# Nanobody changes against a YlxR family protein

The target is a YlxR family protein from Actinomycetes.

Target sequence: MSGRTHGGACPERMCVGCRERAAKSDLLRIVRIGDECVPDDRGTLPGRGAYVHPAVVCLDQAVRRRAFSRALRSEGPLDTAALRLRVQRAAEQDE

Starting nanobody, numbered sequentially along its chain: EVQLVESGGGLVQPGGSLRLSCAASGFTFSNYYMSWVRQAPGKGLEWIGVITLSGGAYYNPSLKSLVTISRDNSKNTLYLQMNSLRAEDTATYYCARVPSLSGFGDISGMDIWGQGTTVTVSS

In silico complex, binder last:
């Protein structure tokens, strides 16, 4: 008799776009450098992080809600061009 | 063809300043992080810093006071300004393309490198 998996101690974070919790490994970590959101694929960049699903819908929701500025403690809007390019590249790779 | 070509190296006196350039071609320069790395004679590679798409820069802490990285996306050119040069700054300086940041100081993520330009700091 194989039992169901008992919930592991996998770290979870909230996607700032859709506001759903997910395993940290399923989310893209974002840090602020200057006035720019920078994707942190390996989780090794210093500073405060925010997390978002690497999907256009969640990115768009986060932008509409100004979630990146709030989560990253920015006084003004943040440039998300690099983040959008990263998310688009992931979608083109059929992931 | 994707290319990075450094220029601006040469002989400079201690205490002097020098600006290096890196001309990029064959790819959309403004879509990539860019980095400078140097190698002193007989030594390993030393990361200098990285610059983001919009011009924010992050530096090796031991070099932070000596260098400034900038870019001009309209000219497809990356720059390294070096000030207060010392003999230990003698090295070959490389620019490199960075598709994604994987950690500050992580050279393994740099996929295209220039041939290098040599800076010699000597009295």
């Amino acid at each position: 008799m194989s039992g169901r998996t008992h919930g592991g101690a996998c770290p979870e974070r909230m996607c700032v776009g859709c506001r759903e919790r997910a395993a940290k490994s399923d989310l893209l970590r974002i840090v602020r450098i200057g006035d720019e959101c920078v994707p942190d694929d390996r989780g090794t960049l210093p500073g405060r992080g925010a997390y978002v699903h690497p999907a256009v819908v969640c990115l768009d929701q986060a932008v509409r809600r100004r979630a990146f500025s709030r989560a990253l403690r920015s006084e003004g809007p943040l440039d998300t061009a690099a983040l959008r390019l990263r998310v688009q590249r992931a979608a083109e790779q059929d992931e | 063809e994707v290319q990075l070509v450094e220029s601006g190296g040469g002989l400079v006196q201690p205490g002097g300043s020098l600006r290096l350039s890196c001309a990029a071609s064959g790819f959309t320069f403004s879509n990539y992080y860019m980095s400078w790395v140097r190698q002193a004679p007989g030594k390993g590679l030393e990361w200098i810093g990285v610059i983001t798409l919009s011009g924010g820069a992050y530096y090796n802490p031991s070099l932070k006071s000596l260098v400034t990285i900038s870019r001009d996306n309209s000219k497809n050119t990356l720059y390294l300004q070096m000030n207060s040069l010392r003999a230990e700054d003698t090295a070959t300086y490389y620019c490199a393309r960075v598709p994604s940041l994987s950690g500050f100081g992580d050279i393994s993520g740099m996929d295209i490198w220039g041939q290098g330009t040599t800076v010699t700091v000597s009295s």

Every structure and outcome here is computed, and none rests on a binding measurement.

## The binder's CDR loops

What comes of isoleucine in place of the binder's Asn31, which rests on target Leu85, and threonine in place of its Ser54, which hydrogen-bonds to target Glu36?

Predicted affinity stays about level, so the starting design remains the current lead. Both positions keep their contacts, and Thr54 also reaches target Asp79, to no evident benefit.

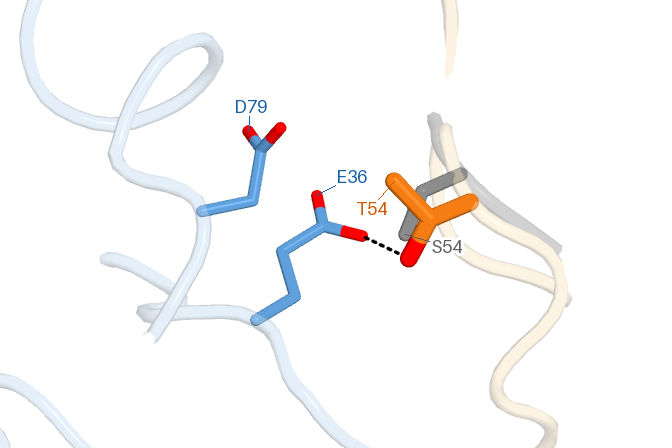
Threonine (orange) in place of Ser54 (gray), with target Glu36 and Asp79 in blue. Each close-up shows one of several predicted models, with close polar atoms joined by dashes; the discussion ignores those that don't recur across predictions.

Gly56 in CDR2 grazes target Ile33. How does arginine fare in its place?

The variant is predicted to bind more weakly and is dropped. Its position on the target is uncertain, so contacts cannot explain why.

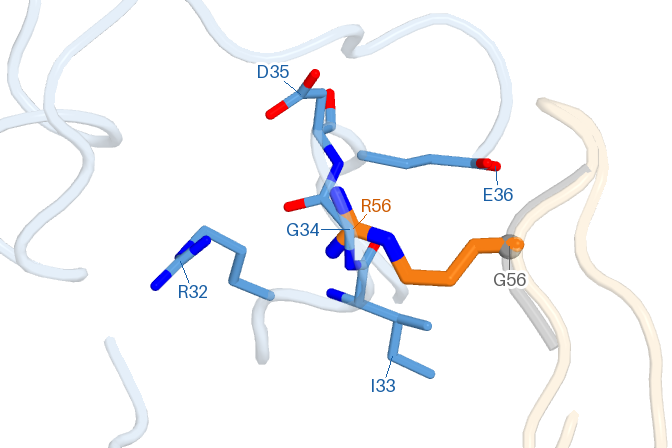
Arginine in place of Gly56, overlaid on the earlier pose beside target Arg32 through Glu36.

The binder's Ser54 hydrogen-bonds to target Glu36, while its Ser102 meets target Arg42 and Thr44. What follows from leucine in place of Ser54 and tyrosine in place of Ser102?

Predicted affinity rises, and this becomes the current lead. Both positions retain their backbone hydrogen bonds. Leu54 lies against target Glu36 and Asp79, and Tyr102 against target Arg42. The larger side chains probably bury more surface, though neither can be credited separately.

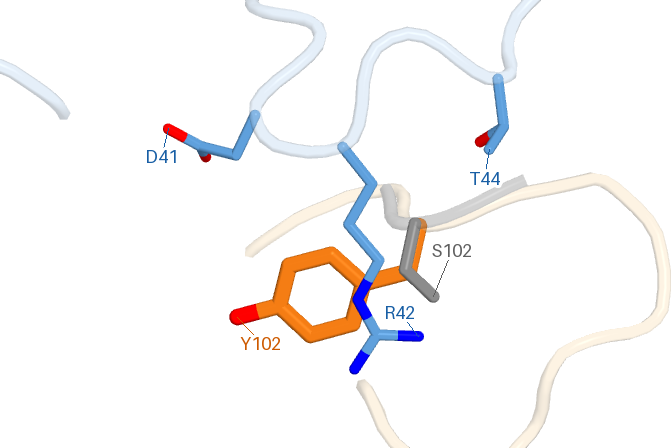
Tyrosine in place of Ser102, with target Asp41, Arg42 and Thr44.

Tyr33 in CDR1 now only skims target Val38, Pro39 and Ala82. What does phenylalanine do in its place?

It is predicted to improve binding and is carried forward. Phe33 settles against target Val38 and Ala82, and the binder's Leu53 gains contact with target Ala81. Without its hydroxyl, the ring probably suits this nonpolar patch between strand and helix better.

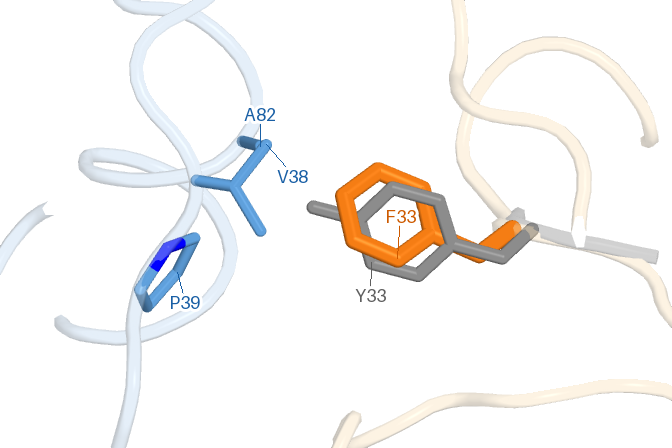
Phenylalanine in place of Tyr33, with target Val38, Pro39 and Ala82.

The binder's Leu54 touches target Glu36 and Asp79, and its Tyr102 touches target Asp41, Arg42 and Thr44. What about aspartate in place of Leu54 with glutamate in place of Tyr102?

This trial scores far below the current lead. No reliable pose emerges, but repulsion is a plausible cause, since both changes put negative charge near acidic target residues.

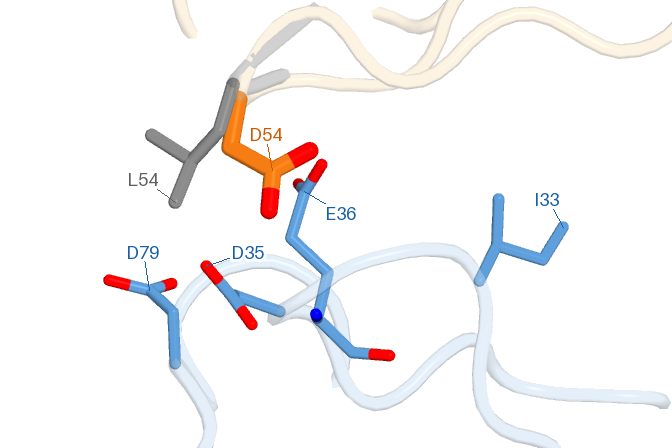
Aspartate in place of Leu54, overlaid on the earlier pose near target Asp35, Glu36 and Asp79.

In CDR2, Leu54 sits against target Glu36 and Asp79, while Gly56 hardly reaches that glutamate. How does the design respond to arginine in place of Leu54 and tryptophan in place of Gly56?

It is predicted to bind more tightly, and both changes enter the current lead. Arg54 forms salt bridges with target Asp35 and Asp79 and keeps the backbone hydrogen bond to target Glu36. Trp56 covers target Gly34 and Asp35, hydrogen-bonding to the latter. Together they appear to complement this acidic surface in both shape and polarity.

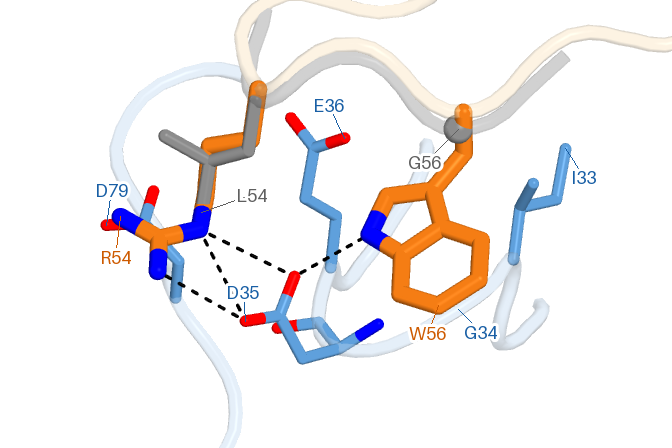
Arginine in place of Leu54 and tryptophan in place of Gly56, with target Gly34, Asp35, Glu36 and Asp79.

## Around CDR2 and the target's acidic loop

The binder's Trp56 lies over target Gly34 and Asp35. What is the effect of glutamine in its place?

Predicted affinity falls, so tryptophan stays. Gln56 touches only target Gly34, and the binder's Arg54 loses its packing and salt bridge with target Asp35. The indole ring may both hold this loop and support the nearby arginine.

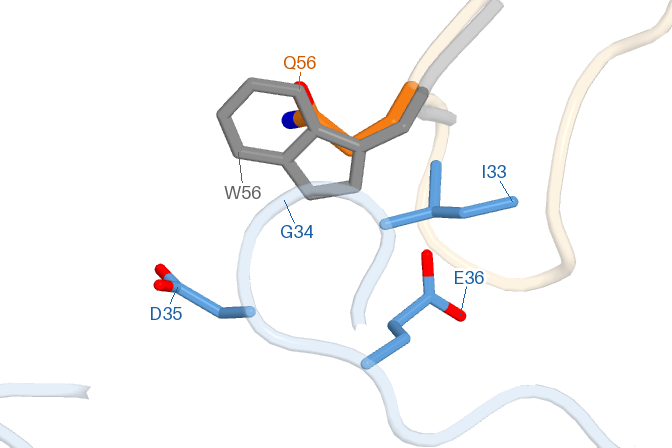
Glutamine in place of Trp56, with target Ile33 through Glu36.

The binder's Gly55 brushes target Glu36, and its Phe104 nestles against target Ile33, Leu45 and Pro46. Where does a design stand with asparagine in place of Gly55 and tyrosine in place of Phe104?

It is inferior by the score. Asn55 finds no lasting partner, Tyr104 loses target Ile33, and the binder's Arg54 stops packing against target Asp35. A hydroxyl may be unwelcome on the nonpolar patch, or CDR2 may need glycine's flexibility.

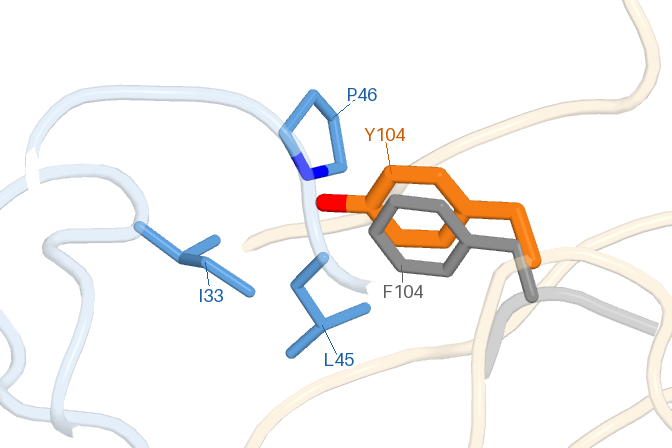
Tyrosine in place of Phe104, with target Ile33, Leu45 and Pro46.

What happens with asparagine in place of the binder's Arg54, which forms salt bridges with target Asp35 and Asp79?

Predicted binding is essentially unchanged, and the current lead keeps arginine. Asn54 hydrogen-bonds to both aspartates and preserves the backbone bond to target Glu36. This suggests that a neutral hydrogen-bond donor can serve here about as well as a positive charge.

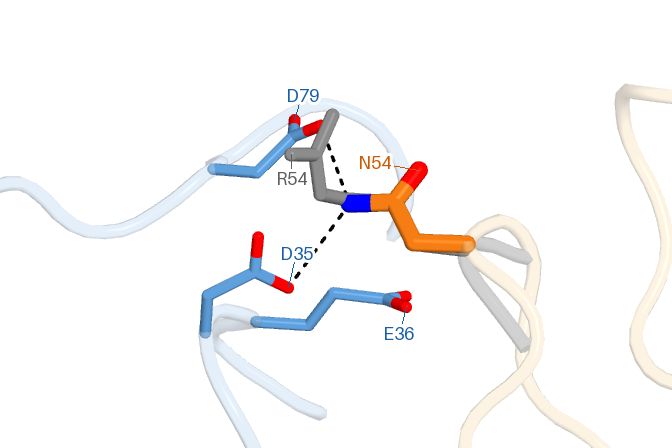
Asparagine in place of Arg54, with target Asp35, Glu36 and Asp79.

## Across the target's strands, loops and helix

In CDR3, Pro99 makes a backbone hydrogen bond to target Arg89, and Tyr102 contacts target Asp41, Arg42 and Thr44. What results from asparagine in place of Pro99 and isoleucine in place of Tyr102?

The pair is predicted to impair binding. Asn99 scarcely reaches target Arg89 and Ile102 keeps only target Arg42, although the binder's Ser100 gains a hydrogen bond to target Asp41. Losing proline's rigidity, tyrosine's broad ring or both may unsettle the loop.

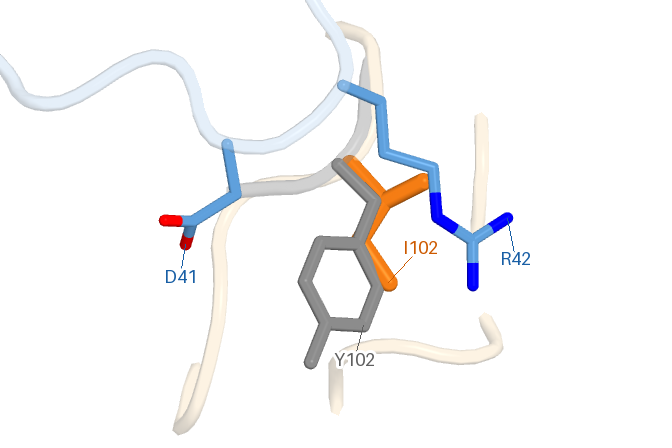
Isoleucine in place of Tyr102, with target Asp41 and Arg42.

The binder's Phe33 rests on target Val38 and Ala82, while its Thr52 touches target Ile33 and hydrogen-bonds to target Glu36. How do tyrosine in place of Phe33 and serine in place of Thr52 fare?

Predicted affinity falls steeply. Tyr33 loses target Val38, and Ser52 keeps the hydrogen bond but loses target Ile33. The binder's Leu53 and Arg54 also shed contacts. The added hydroxyl and missing methyl group may each disturb a close fit.

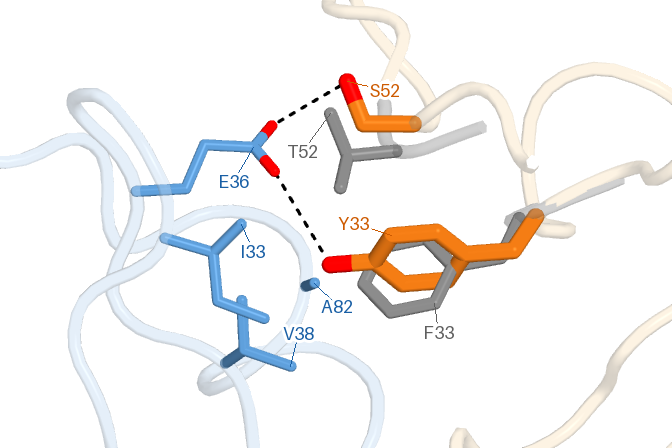
Tyrosine in place of Phe33 and serine in place of Thr52, with target Ile33, Glu36, Val38 and Ala82.

What if tyrosine in place of Phe33, over the same patch, comes with threonine in place of the binder's Leu53, which leans on target Ala81 and Ala82 and has a backbone bond to target Glu36?

The design is predicted to bind much more weakly. Tyr33 holds target Val38 and Ala82, but Thr53 leaves the helix alanines and only hydrogen-bonds to target Glu36. Lost nonpolar packing probably adds to the cost of the tyrosine.

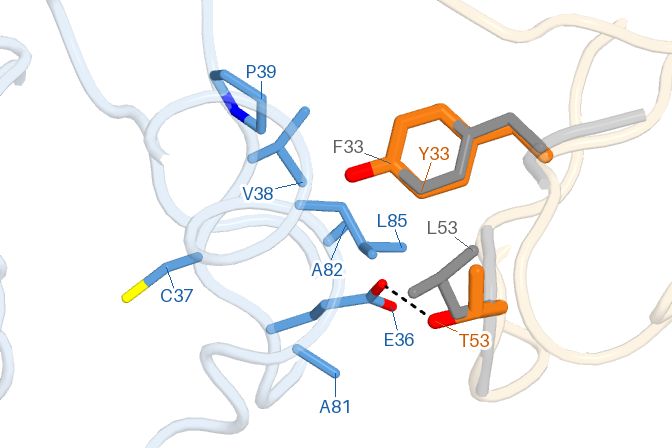
Tyrosine in place of Phe33 and threonine in place of Leu53, with target Glu36, Val38, Ala81 and Ala82.

The binder's Trp56 covers target Gly34 and Asp35, and its Gly103 lightly touches target Thr44 and Leu45. What follows from proline in place of Trp56 and asparagine in place of Gly103?

By the score, the result is far inferior, and it cannot be placed reliably on the target. Proline lacks the indole's surface and hydrogen-bond donor, and either change could distort its loop, but these explanations are conjecture.

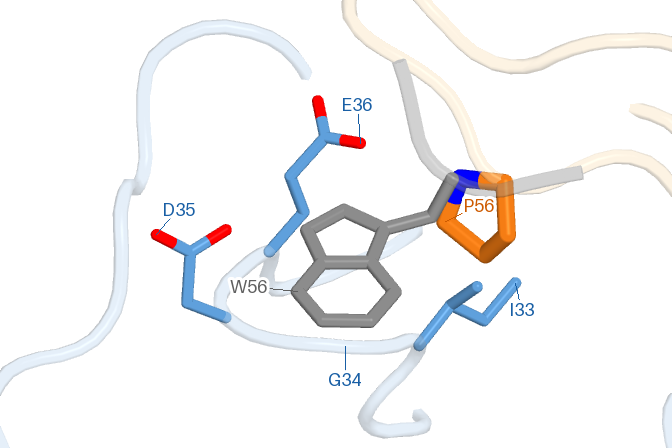
Proline in place of Trp56, with target Ile33 through Glu36.

The binder's Tyr58 now has no stable target partner, and its Ser100 just reaches target Asp41. What do leucine in place of Tyr58 and histidine in place of Ser100 do?

The trial scores about level with the current lead, which stands. Leu58 meets target Ile33, His100 packs against and hydrogen-bonds to target Arg86, and the binder's Leu101 gains a backbone bond to target Asp41. Lost contacts at the binder's Thr52, Tyr102 and Phe104 may cancel these gains.

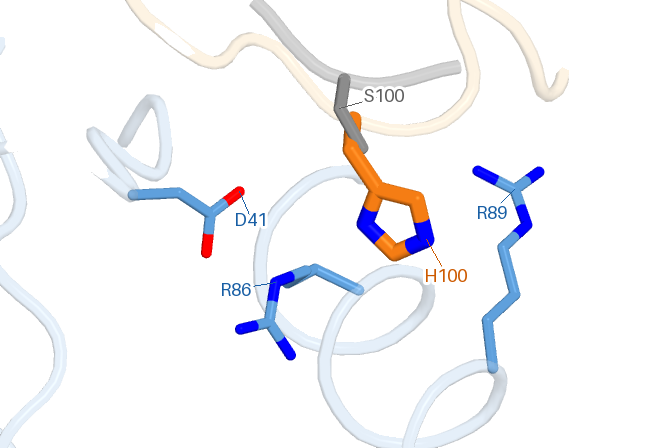
Histidine in place of Ser100, with target Asp41, Arg86 and Arg89.

How does lysine fare in place of the binder's Trp56, whose ring lies on target Gly34 and hydrogen-bonds to target Asp35?

It is predicted to impair binding severely. Lys56 merely grazes target Ile33 and Gly34. The binder's Arg54 loses its salt bridge to target Asp35, and its Thr52 parts from target Ile33. Even beside acidic residues, a flexible positive chain seems a poor substitute for a broad ring.

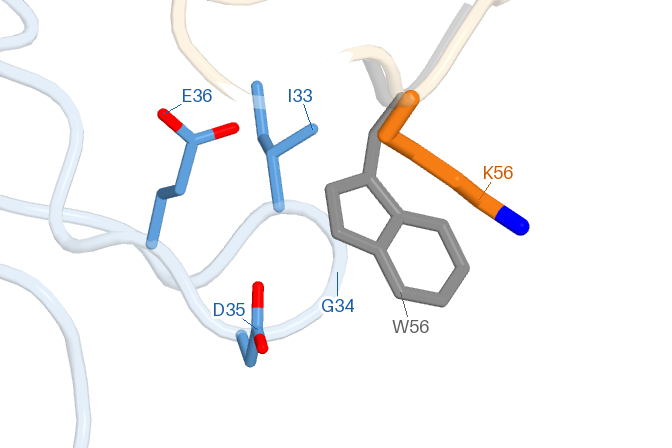
Lysine in place of Trp56, with target Ile33 through Glu36.

What about arginine in place of the binder's Ser100, which has only a glancing contact with target Asp41?

Predicted affinity hardly moves, and serine stays. Arg100 lies against target Arg86, where repulsion between like charges may offset the added packing.

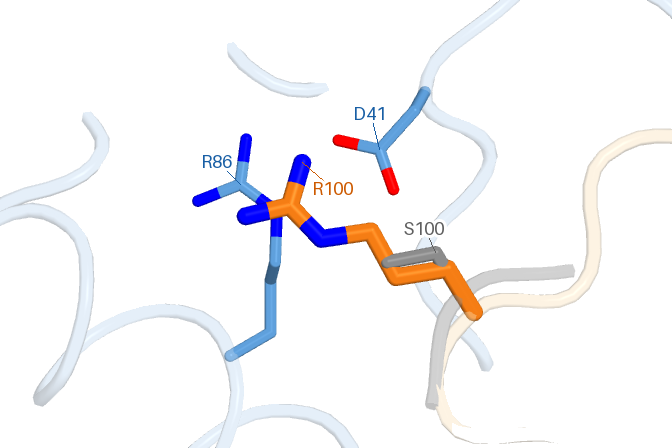
Arginine in place of Ser100, with target Asp41 and Arg86.

## CDR1, CDR3 and the target's nonpolar surface

In CDR1, Asn31 touches target Leu85, and Phe33 touches target Val38 and Ala82. What comes of glycine in place of Asn31 and threonine in place of Phe33?

The variant scores far below the current lead. Gly31 makes only faint contact, Thr33 makes none that persists, and the binder's Pro99 loses its bond to target Arg89. The smaller residues probably leave this surface uncovered.

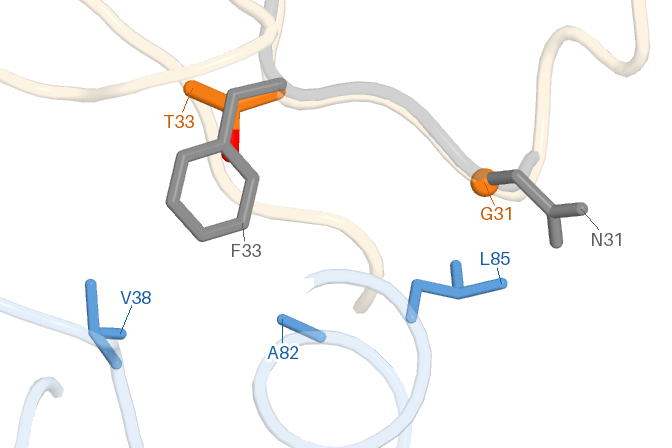
Glycine in place of Asn31 and threonine in place of Phe33, with target Val38, Ala82 and Leu85.

Phe104 in CDR3 sits against target Ile33, Leu45 and Pro46. What happens with alanine in its place?

Predicted affinity falls sharply. Ala104 has no lasting contact with the target. Since this is the only change, the ring's nonpolar packing appears to be a major support of the interface.

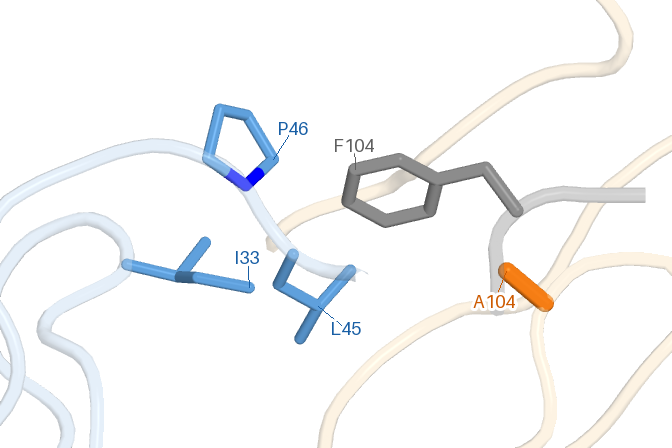
Alanine in place of Phe104, with target Ile33, Leu45 and Pro46.

The binder's Leu101 touches target Leu45, and its Tyr102 engages target Asp41, Arg42 and Thr44. How does the design respond to phenylalanine in place of Leu101 and alanine in place of Tyr102?

It is predicted to bind more weakly. Phe101 adds contact with target Val38, but Ala102 retains only target Arg42, and the binder's Thr52 loses target Ile33. The missing tyrosine ring, crowding by Phe101 or both could be responsible.

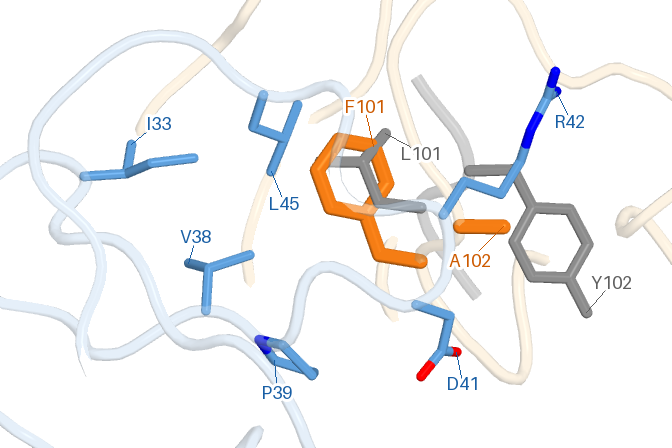
Phenylalanine in place of Leu101 and alanine in place of Tyr102, with target Val38, Asp41, Arg42 and Leu45.

## The whole interface

The best design scores far above the start. It carries phenylalanine in place of Tyr33, arginine in place of Ser54, tryptophan in place of Gly56 and tyrosine in place of Ser102, and its interface is modelled with confidence.

Its sequence: EVQLVESGGGLVQPGGSLRLSCAASGFTFSNYFMSWVRQAPGKGLEWIGVITLRGWAYYNPSLKSLVTISRDNSKNTLYLQMNSLRAEDTATYYCARVPSLYGFGDISGMDIWGQGTTVTVSS

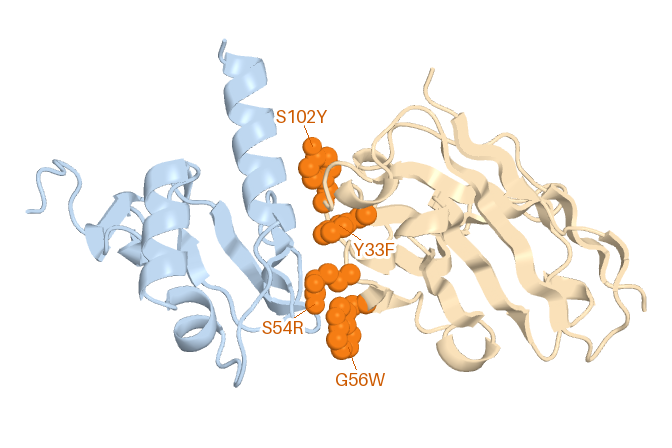
The final complex, with the target pale blue, the binder pale orange and side chains that differ from the start as orange spheres.

The predictions favor nonpolar rings at two binder positions: Phe33 on target Val38 and Ala82, and Phe104 on target Ile33, Leu45 and Pro46. At the acidic surface, they favor tryptophan at binder position 56 over target Gly34 and Asp35, with a hydrogen-bond donor at 54, arginine or asparagine, reaching target Asp35 and Asp79.

They also lean toward keeping the binder's Tyr102 against target Asp41 and Arg42, its Leu53 against the helix alanines, and its Thr52 and Pro99, though this evidence comes only from paired changes. Binder position 100 tolerates larger residues with no predicted gain.

The predictions argue against shrinking either phenylalanine or adding a hydroxyl to it, against flexible polar chains at 56, and against acidic residues placed together at 54 and 102.